User: The target is phosphohistidine phosphatase from Oceanithermus: MHLIRHARAQPRREGLPDGERALTAAGEAQAERLRAALERLEVRYALLWTSPLLRARQTADHLAPLAEVVAEEPALAGGWGPELLERLLVRGKTVAVVAHEPELSRVAAELLAGDPERAATFAFKKSGLLALRMRTGGAELRYLLTPGVLRRLL

The starting design is a 69-residue minibinder: SREDAEEGTQRFRIKAKLSPEKAERILREVADLAAEIYPDHEVEIKPMELRLDGTGKWWVGTIVLRRKR

The predicted pose of the binder on its target:
């Protein structure tokens, strides 16, 4: 399973609903760079789940060429825990999830360290990707992709 | 609050290069997952339509979630 934070979006401001905050030009470039890196790693998804919020959907749109199925999951918009990720798995297949902080870092800390209060240690960068092998009662870390690393390699 | 909603939607895209039979099987799998995530909702699958965009050719559809009585 891959956990992905949406790419850089418009800042919060009065009169702009949070769910309508779009990716910036820098965010579009981040998402496209992530797609290119995943292509070089020969990553393919049976299913790409995304939060329905615009910035997550737009990030997922950049990754869509890598996926057989792209689906919105309303529960990913907020307030979810690791039990949601267990339901989003496809047995024997690679699945991706495009979502938000704070749930991403809290769930990563719970799965990898057994303590969601360690979330700050697992803070996601925008367009950052954490590759996990899911297992009963936790996960194994495979790799971490950050925008800083990807800019230096691509 | 999303678990309390009477009705919700889930949008999806399936690559159109897949056979119609495989696309239908995937659609049922997505609907079954939605039923597991939302056990208090009924799942209605809307008819899919074929779309071409900059990311490829897709079967595009919607699943409607309605809270059980």
């Amino acid at each position: 399973m891959h956990l992905i934070r949406h790419a850089r979006a418009q800042p919060r401001r009065e009169g702009l609903p949070d769910g309508e905050r779009a990716l910036t030009a820098a965010g579009e470039a981040q998402a496209e760079r992530l797609r290119a890196a995943l292509e070089r790693l020969e990553v393919r998804y049976a299913l790409l789940w995304t939060s329905p919020l615009l910035r997550a959907r737009q990030t997922a749109d950049h990754l869509a060429p890598l996926a057989e199925v792209v689906a919105e999951e309303p529960a990913l918009a907020g307030g979810w825990g690791p039990e949601l990720l267990e339901r989003l798995l496809v047995r024997g297949k690679t699945v991706a999830v495009v979502a938000h902080e704070p749930e991403l870092s809290r769930v990563a800390a719970e799965l990898l360290a057994g303590d969601p209060e360690r979330a700050a240690t697992f803070a996601f960068k925008k367009s950052g990707l954490l590759a996990l092998r899911m297992r009963t009662g936790g996960a194994e870390l495979r790799y971490l992709l950050t925008p800083g690393v990807l800019r230096r390699l691509l | 609050s999303r678990e309390d909603a009477e009705e919700g939607t889930q949008r999806f895209r399936i690559k159109a290069k897949l056979s119609p039979e495989k696309a239908e099987r995937i659609l049922r799998e997505v609907a079954d997952l939605a039923a597991e995530i939302y056990p208090d909702h009924e799942v209605e699958i809307k008819p899919m339509e074929l779309r071409l965009d900059g990311t490829g050719k897709w079967w595009v559809g919607t699943i409607v979630l309605r809270r059980k009585r």

How does it sit?

Reply: All structures and binding effects here are computed, not measured. Binder strand 1, Q10 to K15, pairs with the target through backbone hydrogen bonds to E68, V70 and E72. Binder helix 1 lays I26, L33 and I37 against target V69, W49 and L84, respectively.

User: Binder W58, on strand 4, rests against target A64 and V70. Is binding up, down or flat after W58S?

Reply: Down, by prediction. The variant has no reliable bound pose, so its contacts cannot be read. Serine is probably too small to cover that nonpolar patch.

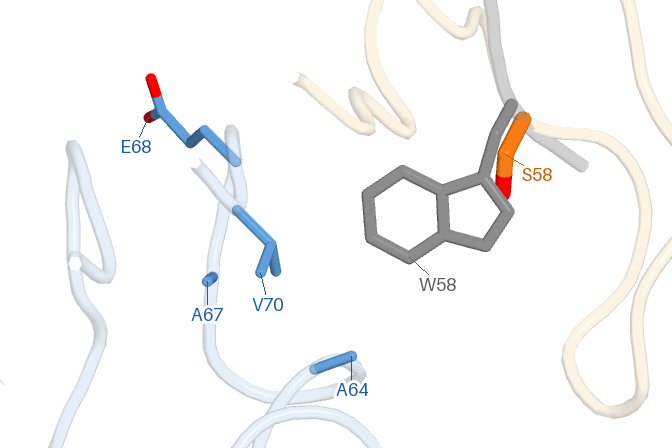
W58S, with the old side chain gray, the new one orange, and target A64, A67, E68 and V70 blue. Throughout, dashed lines are the polar contacts of just the one model drawn; some don't hold up in repeat predictions, and the text doesn't count them.

User: With W58H at that same patch, is binding preserved, improved or reduced?

Reply: Predicted binding is reduced, again without a dependable pose. A smaller, more polar ring apparently cannot replace tryptophan's broad face. The start remains the working design.

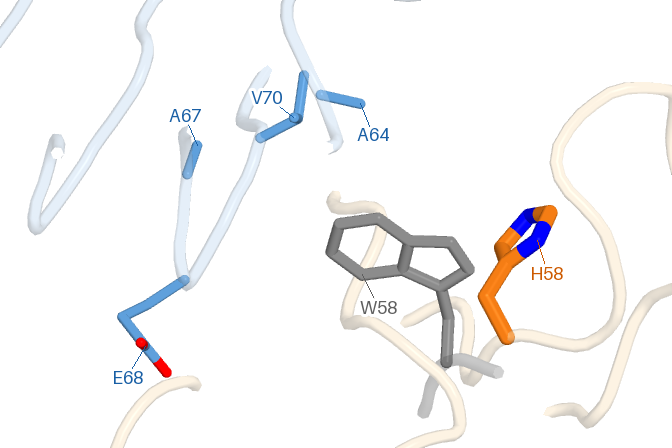
W58H beside target A64, A67, E68 and V70.

User: Binder loop residue R2 touches target P74 and A77 and hydrogen-bonds to the P74 backbone. Does R2P cost anything?

Reply: No, it brings a large predicted gain and enters the working design. Proline keeps only the packing against P74, and binder I37 loses target R87. These contacts do not explain the gain.

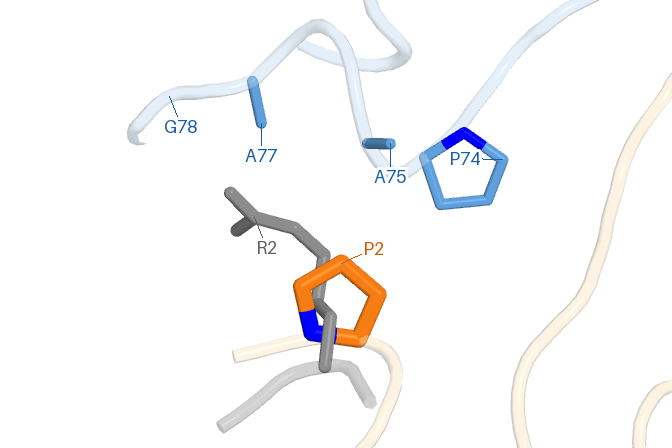
R2P near target P74, A75, A77 and G78.

User: Binder L18, in a loop, leans on target E68. Up, down or flat with L18F?

Reply: Predicted binding is up, and L18F is kept. Phenylalanine also meets E68, while binder K17 now lies against that glutamate and takes over a salt bridge from binder K22. The ring may help by resettling the loop.

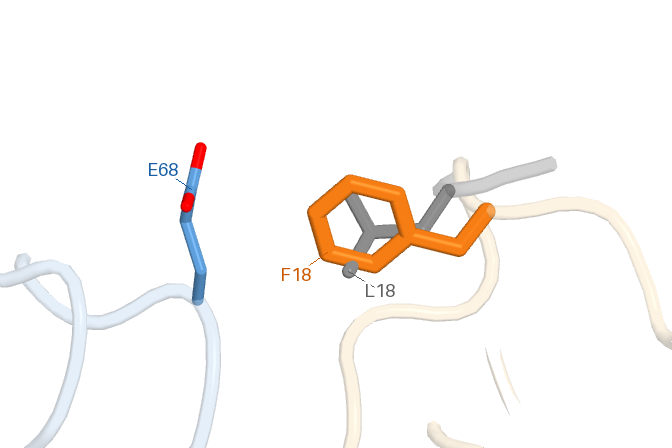
L18F beside target E68.

User: Binder F12, on strand 1, contacts target A71. Does F12V preserve, improve or reduce binding?

Reply: It improves computed binding, making the working design R2P/F12V/L18F. Valine still touches A71, and binder Q10 and V30 gain packing against target E72 and W49, respectively. A compact, strand-favoring residue may let the surfaces sit closer.

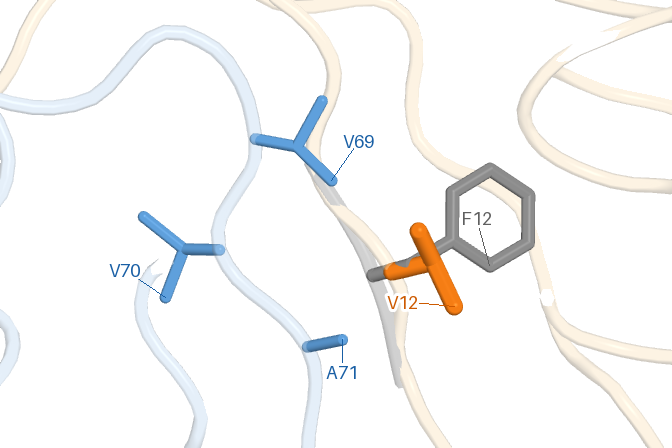
F12V with target V69, V70 and A71.

User: Binder K15 touches target A67 and E68 and pairs with the E68 backbone. Is there a cost to K15E?

Reply: No, predicted binding holds, though the working design keeps lysine. Glutamate retains those contacts and forms a salt bridge with target R44, perhaps offset by repulsion from E68.

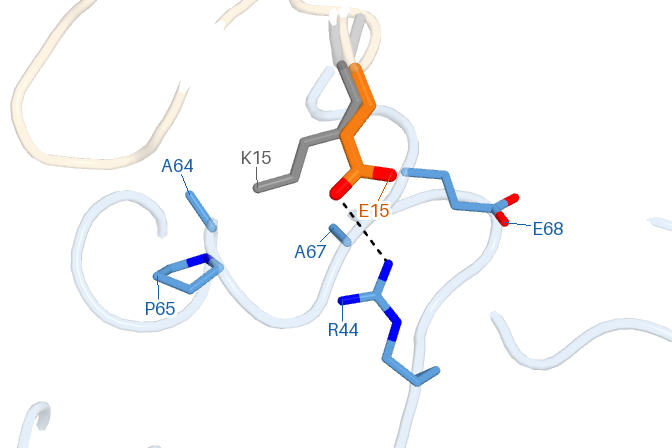
K15E among target R44, A64, P65, A67 and E68.

User: Binder loop residue K17 has that packing and salt bridge with target E68. Which way does binding move after K17F?

Reply: It is predicted flat, so K17 stays. Phenylalanine only grazes E68, while binder K15 trades packing against target A67 for hydrogen bonds to the A64 and A67 backbones. The bridge seems dispensable, or compensated.

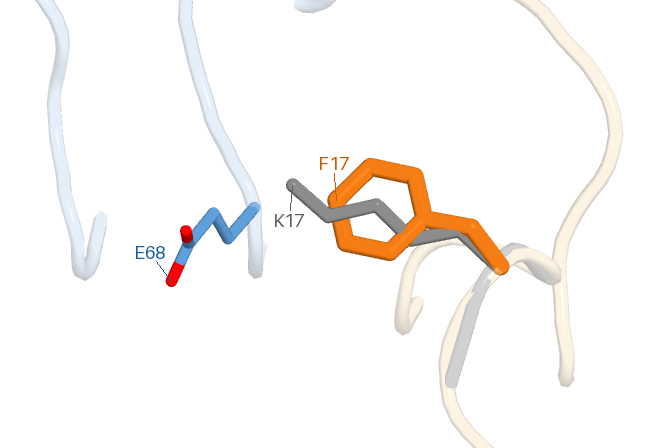
K17F near target E68.

User: Binder R13, on strand 1, forms a salt bridge with target D61, and both packs and pairs with target V70. Is binding preserved following R13V?

Reply: Modelled binding is reduced, so R13 stays. Valine keeps the V70 contacts but loses D61. Binder T55 also leaves target D61 and A64, and binder W58 leaves V70, suggesting that the short side chain loosens the surrounding patch.

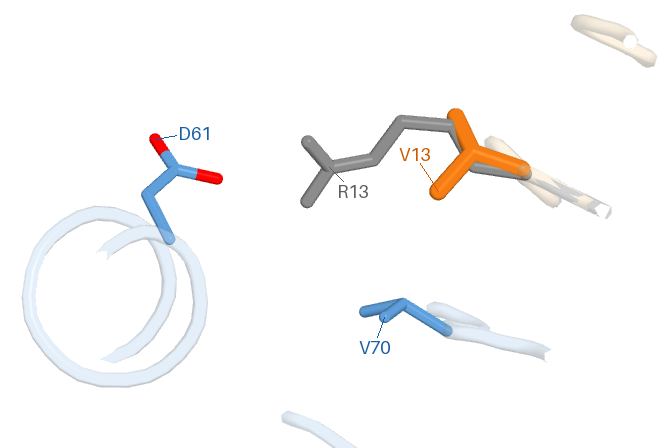
R13V with target D61 and V70.

User: Does replacing the same arginine through R13W cost anything?

Reply: No cost is predicted, nor a gain to carry forward. Tryptophan lacks the D61 bridge but keeps the backbone pairing and lies against target R57, V70 and E72. Broad packing can apparently stand in for the charge pair.

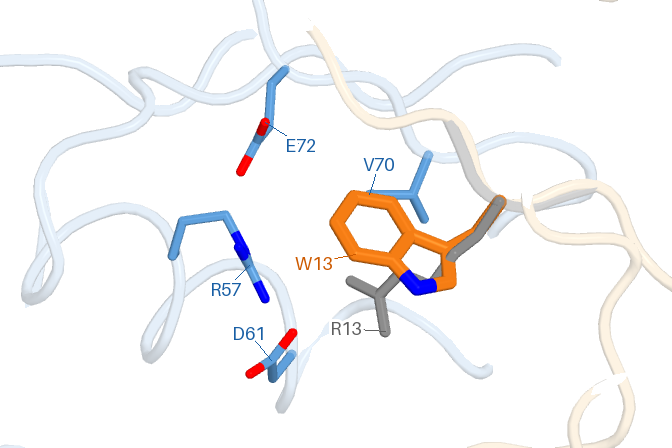
R13W among target R57, D61, V70 and E72.

User: Binder loop residue T55 sits against target D61 and A64. Up, down or flat after T55S?

Reply: Flat, as computed, and threonine stays. Serine touches target P65 instead, so this loop seems to have more than one acceptable resting place on the target helix.

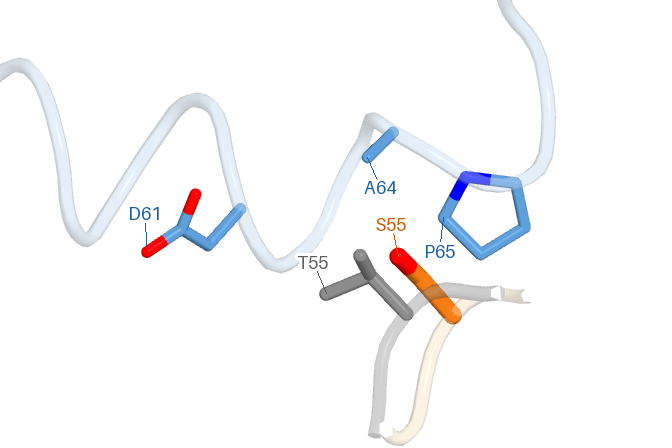
T55S beside target D61, A64 and P65.

User: Binder R11 meets target E72 through backbone pairing, packing and a salt bridge, but lies near the target's positive R57. Is binding preserved, improved or reduced with R11L?

Reply: Preserved in the prediction, leaving the working design unchanged. Leucine keeps the pairing and packing. Losing an attraction and a repulsion together may roughly cancel.

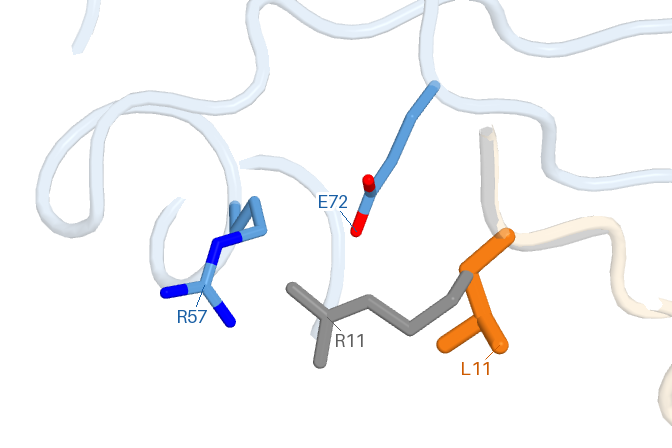
R11L with target R57 and E72.

User: Back at binder K15, against target A67 and E68, does K15R sacrifice any binding?

Reply: No, binding is expected to hold, and lysine remains. Arginine keeps the E68 contacts and exchanges A67 packing for hydrogen bonds to the target backbone at A64 and A67. Competition from water may limit their worth.

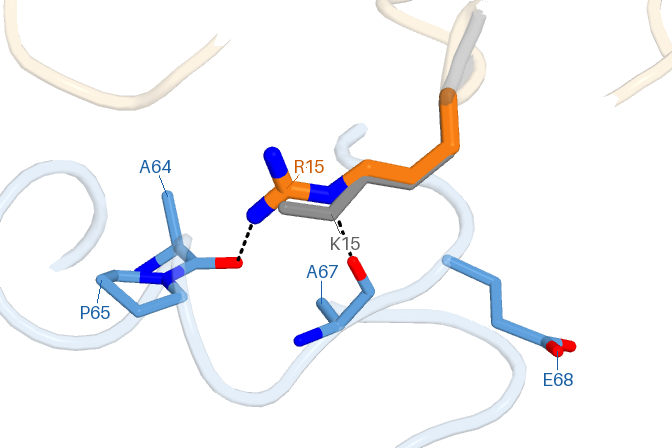
K15R near target A64, P65, A67 and E68.

User: And binder R11, paired with target E72: is binding up, down or flat with R11N?

Reply: Predicted flat, so it is not adopted. Asparagine retains the backbone bonds and packing, with a hydrogen bond to E72 replacing the salt bridge. Positive charge appears unnecessary here.

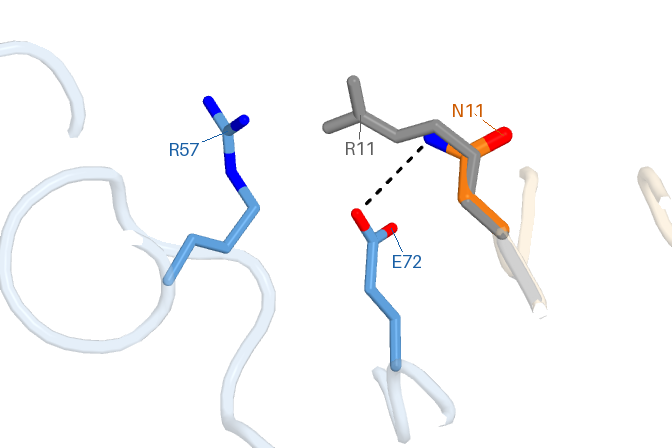
R11N beside target R57 and E72.

User: Binder P2 rests on target P74. Does P2K preserve, improve or reduce binding?

Reply: Computed binding is preserved, and proline stays. Lysine makes no lasting target contact, so the earlier gain may owe more to removing arginine specifically than to adding proline or shedding charge.

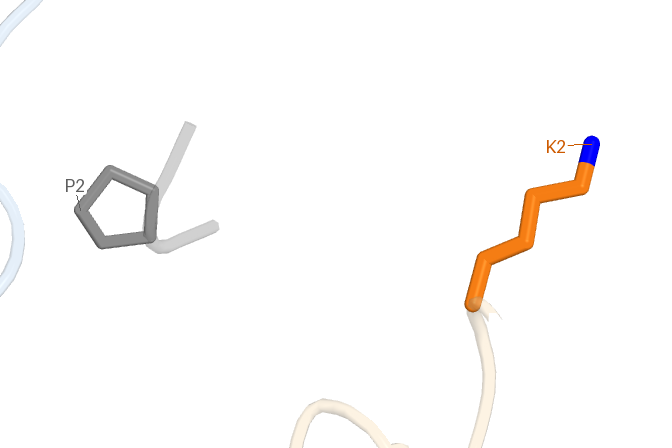
P2K, with the old binder laid onto the new pose and no target residue close enough to draw.

User: R11D reverses the binder charge that pairs with target E72. Does that cost binding?

Reply: No, modelled binding holds, and R11 is retained. Aspartate sits near the like-charged E72 yet keeps the backbone bonds and packing. Every residue tried here maintains the strand pairing, which probably matters more than charge.

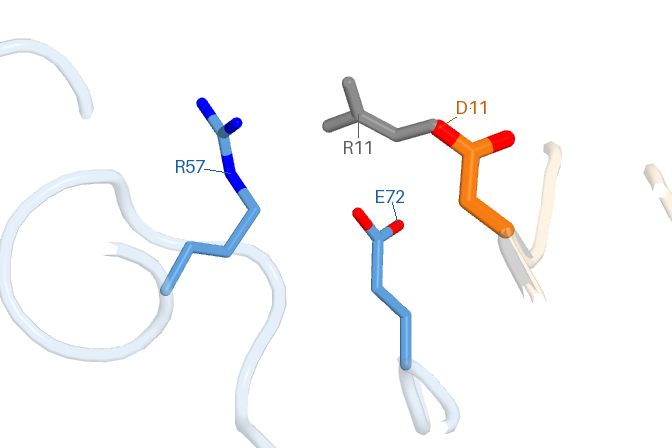
R11D near target R57 and E72.

User: Binder loop residue Y38 touches target E73 and P74, and hydrogen-bonds to E73 and the A75 backbone. Up, down or flat after Y38R?

Reply: Flat by prediction, so tyrosine stays. Arginine replaces those contacts with a salt bridge to E73, apparently an even trade.

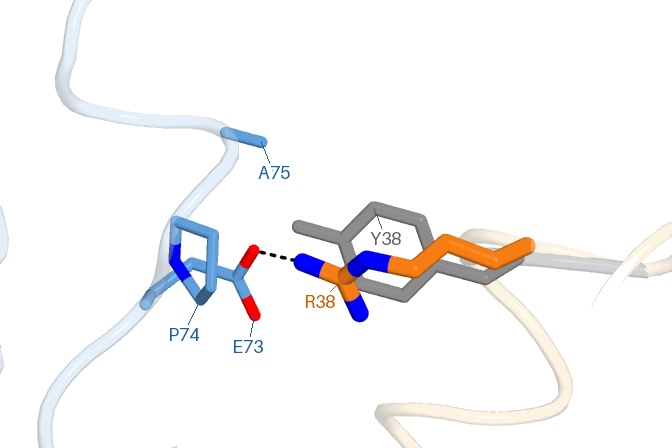
Y38R with target E73, P74 and A75.

User: Which design comes out best overall?

Reply: R2P/F12V/L18F, which has a confidently modelled interface and is predicted to bind far better than the start: SPEDAEEGTQRVRIKAKFSPEKAERILREVADLAAEIYPDHEVEIKPMELRLDGTGKWWVGTIVLRRKR

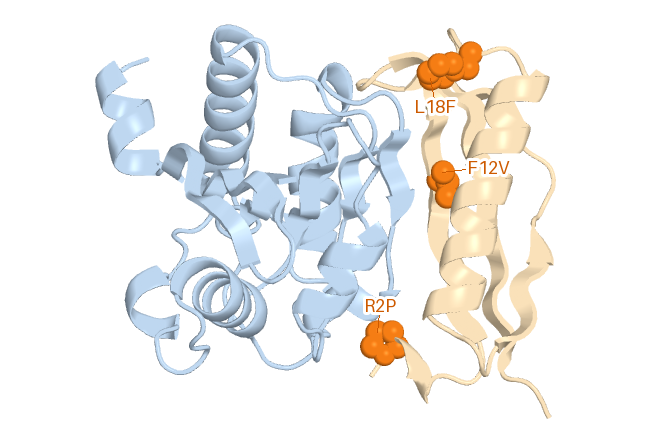
The final complex, with the target pale blue, the binder pale orange and side chains that differ from the start as orange spheres.

User: What does this target want from a binder?

Reply: The predictions favor a strand whose positions 11, 13 and 15 pair with the backbone of target E72, V70 and E68, flanked by nonpolar helix residues over target V69, W49 and L84. On the binder, they favor tryptophan at 58, compact valine at 12, phenylalanine at 18, proline or lysine at 2, and a side chain at 13 long enough to reach the target helix, such as arginine or tryptophan.

Binder positions 11, 15, 17, 38 and 55 tolerate the substitutions tried, and new salt bridges at 15 and 38 bring no predicted gain. The predictions argue against arginine at 2, valine at 13, and serine or histidine at 58.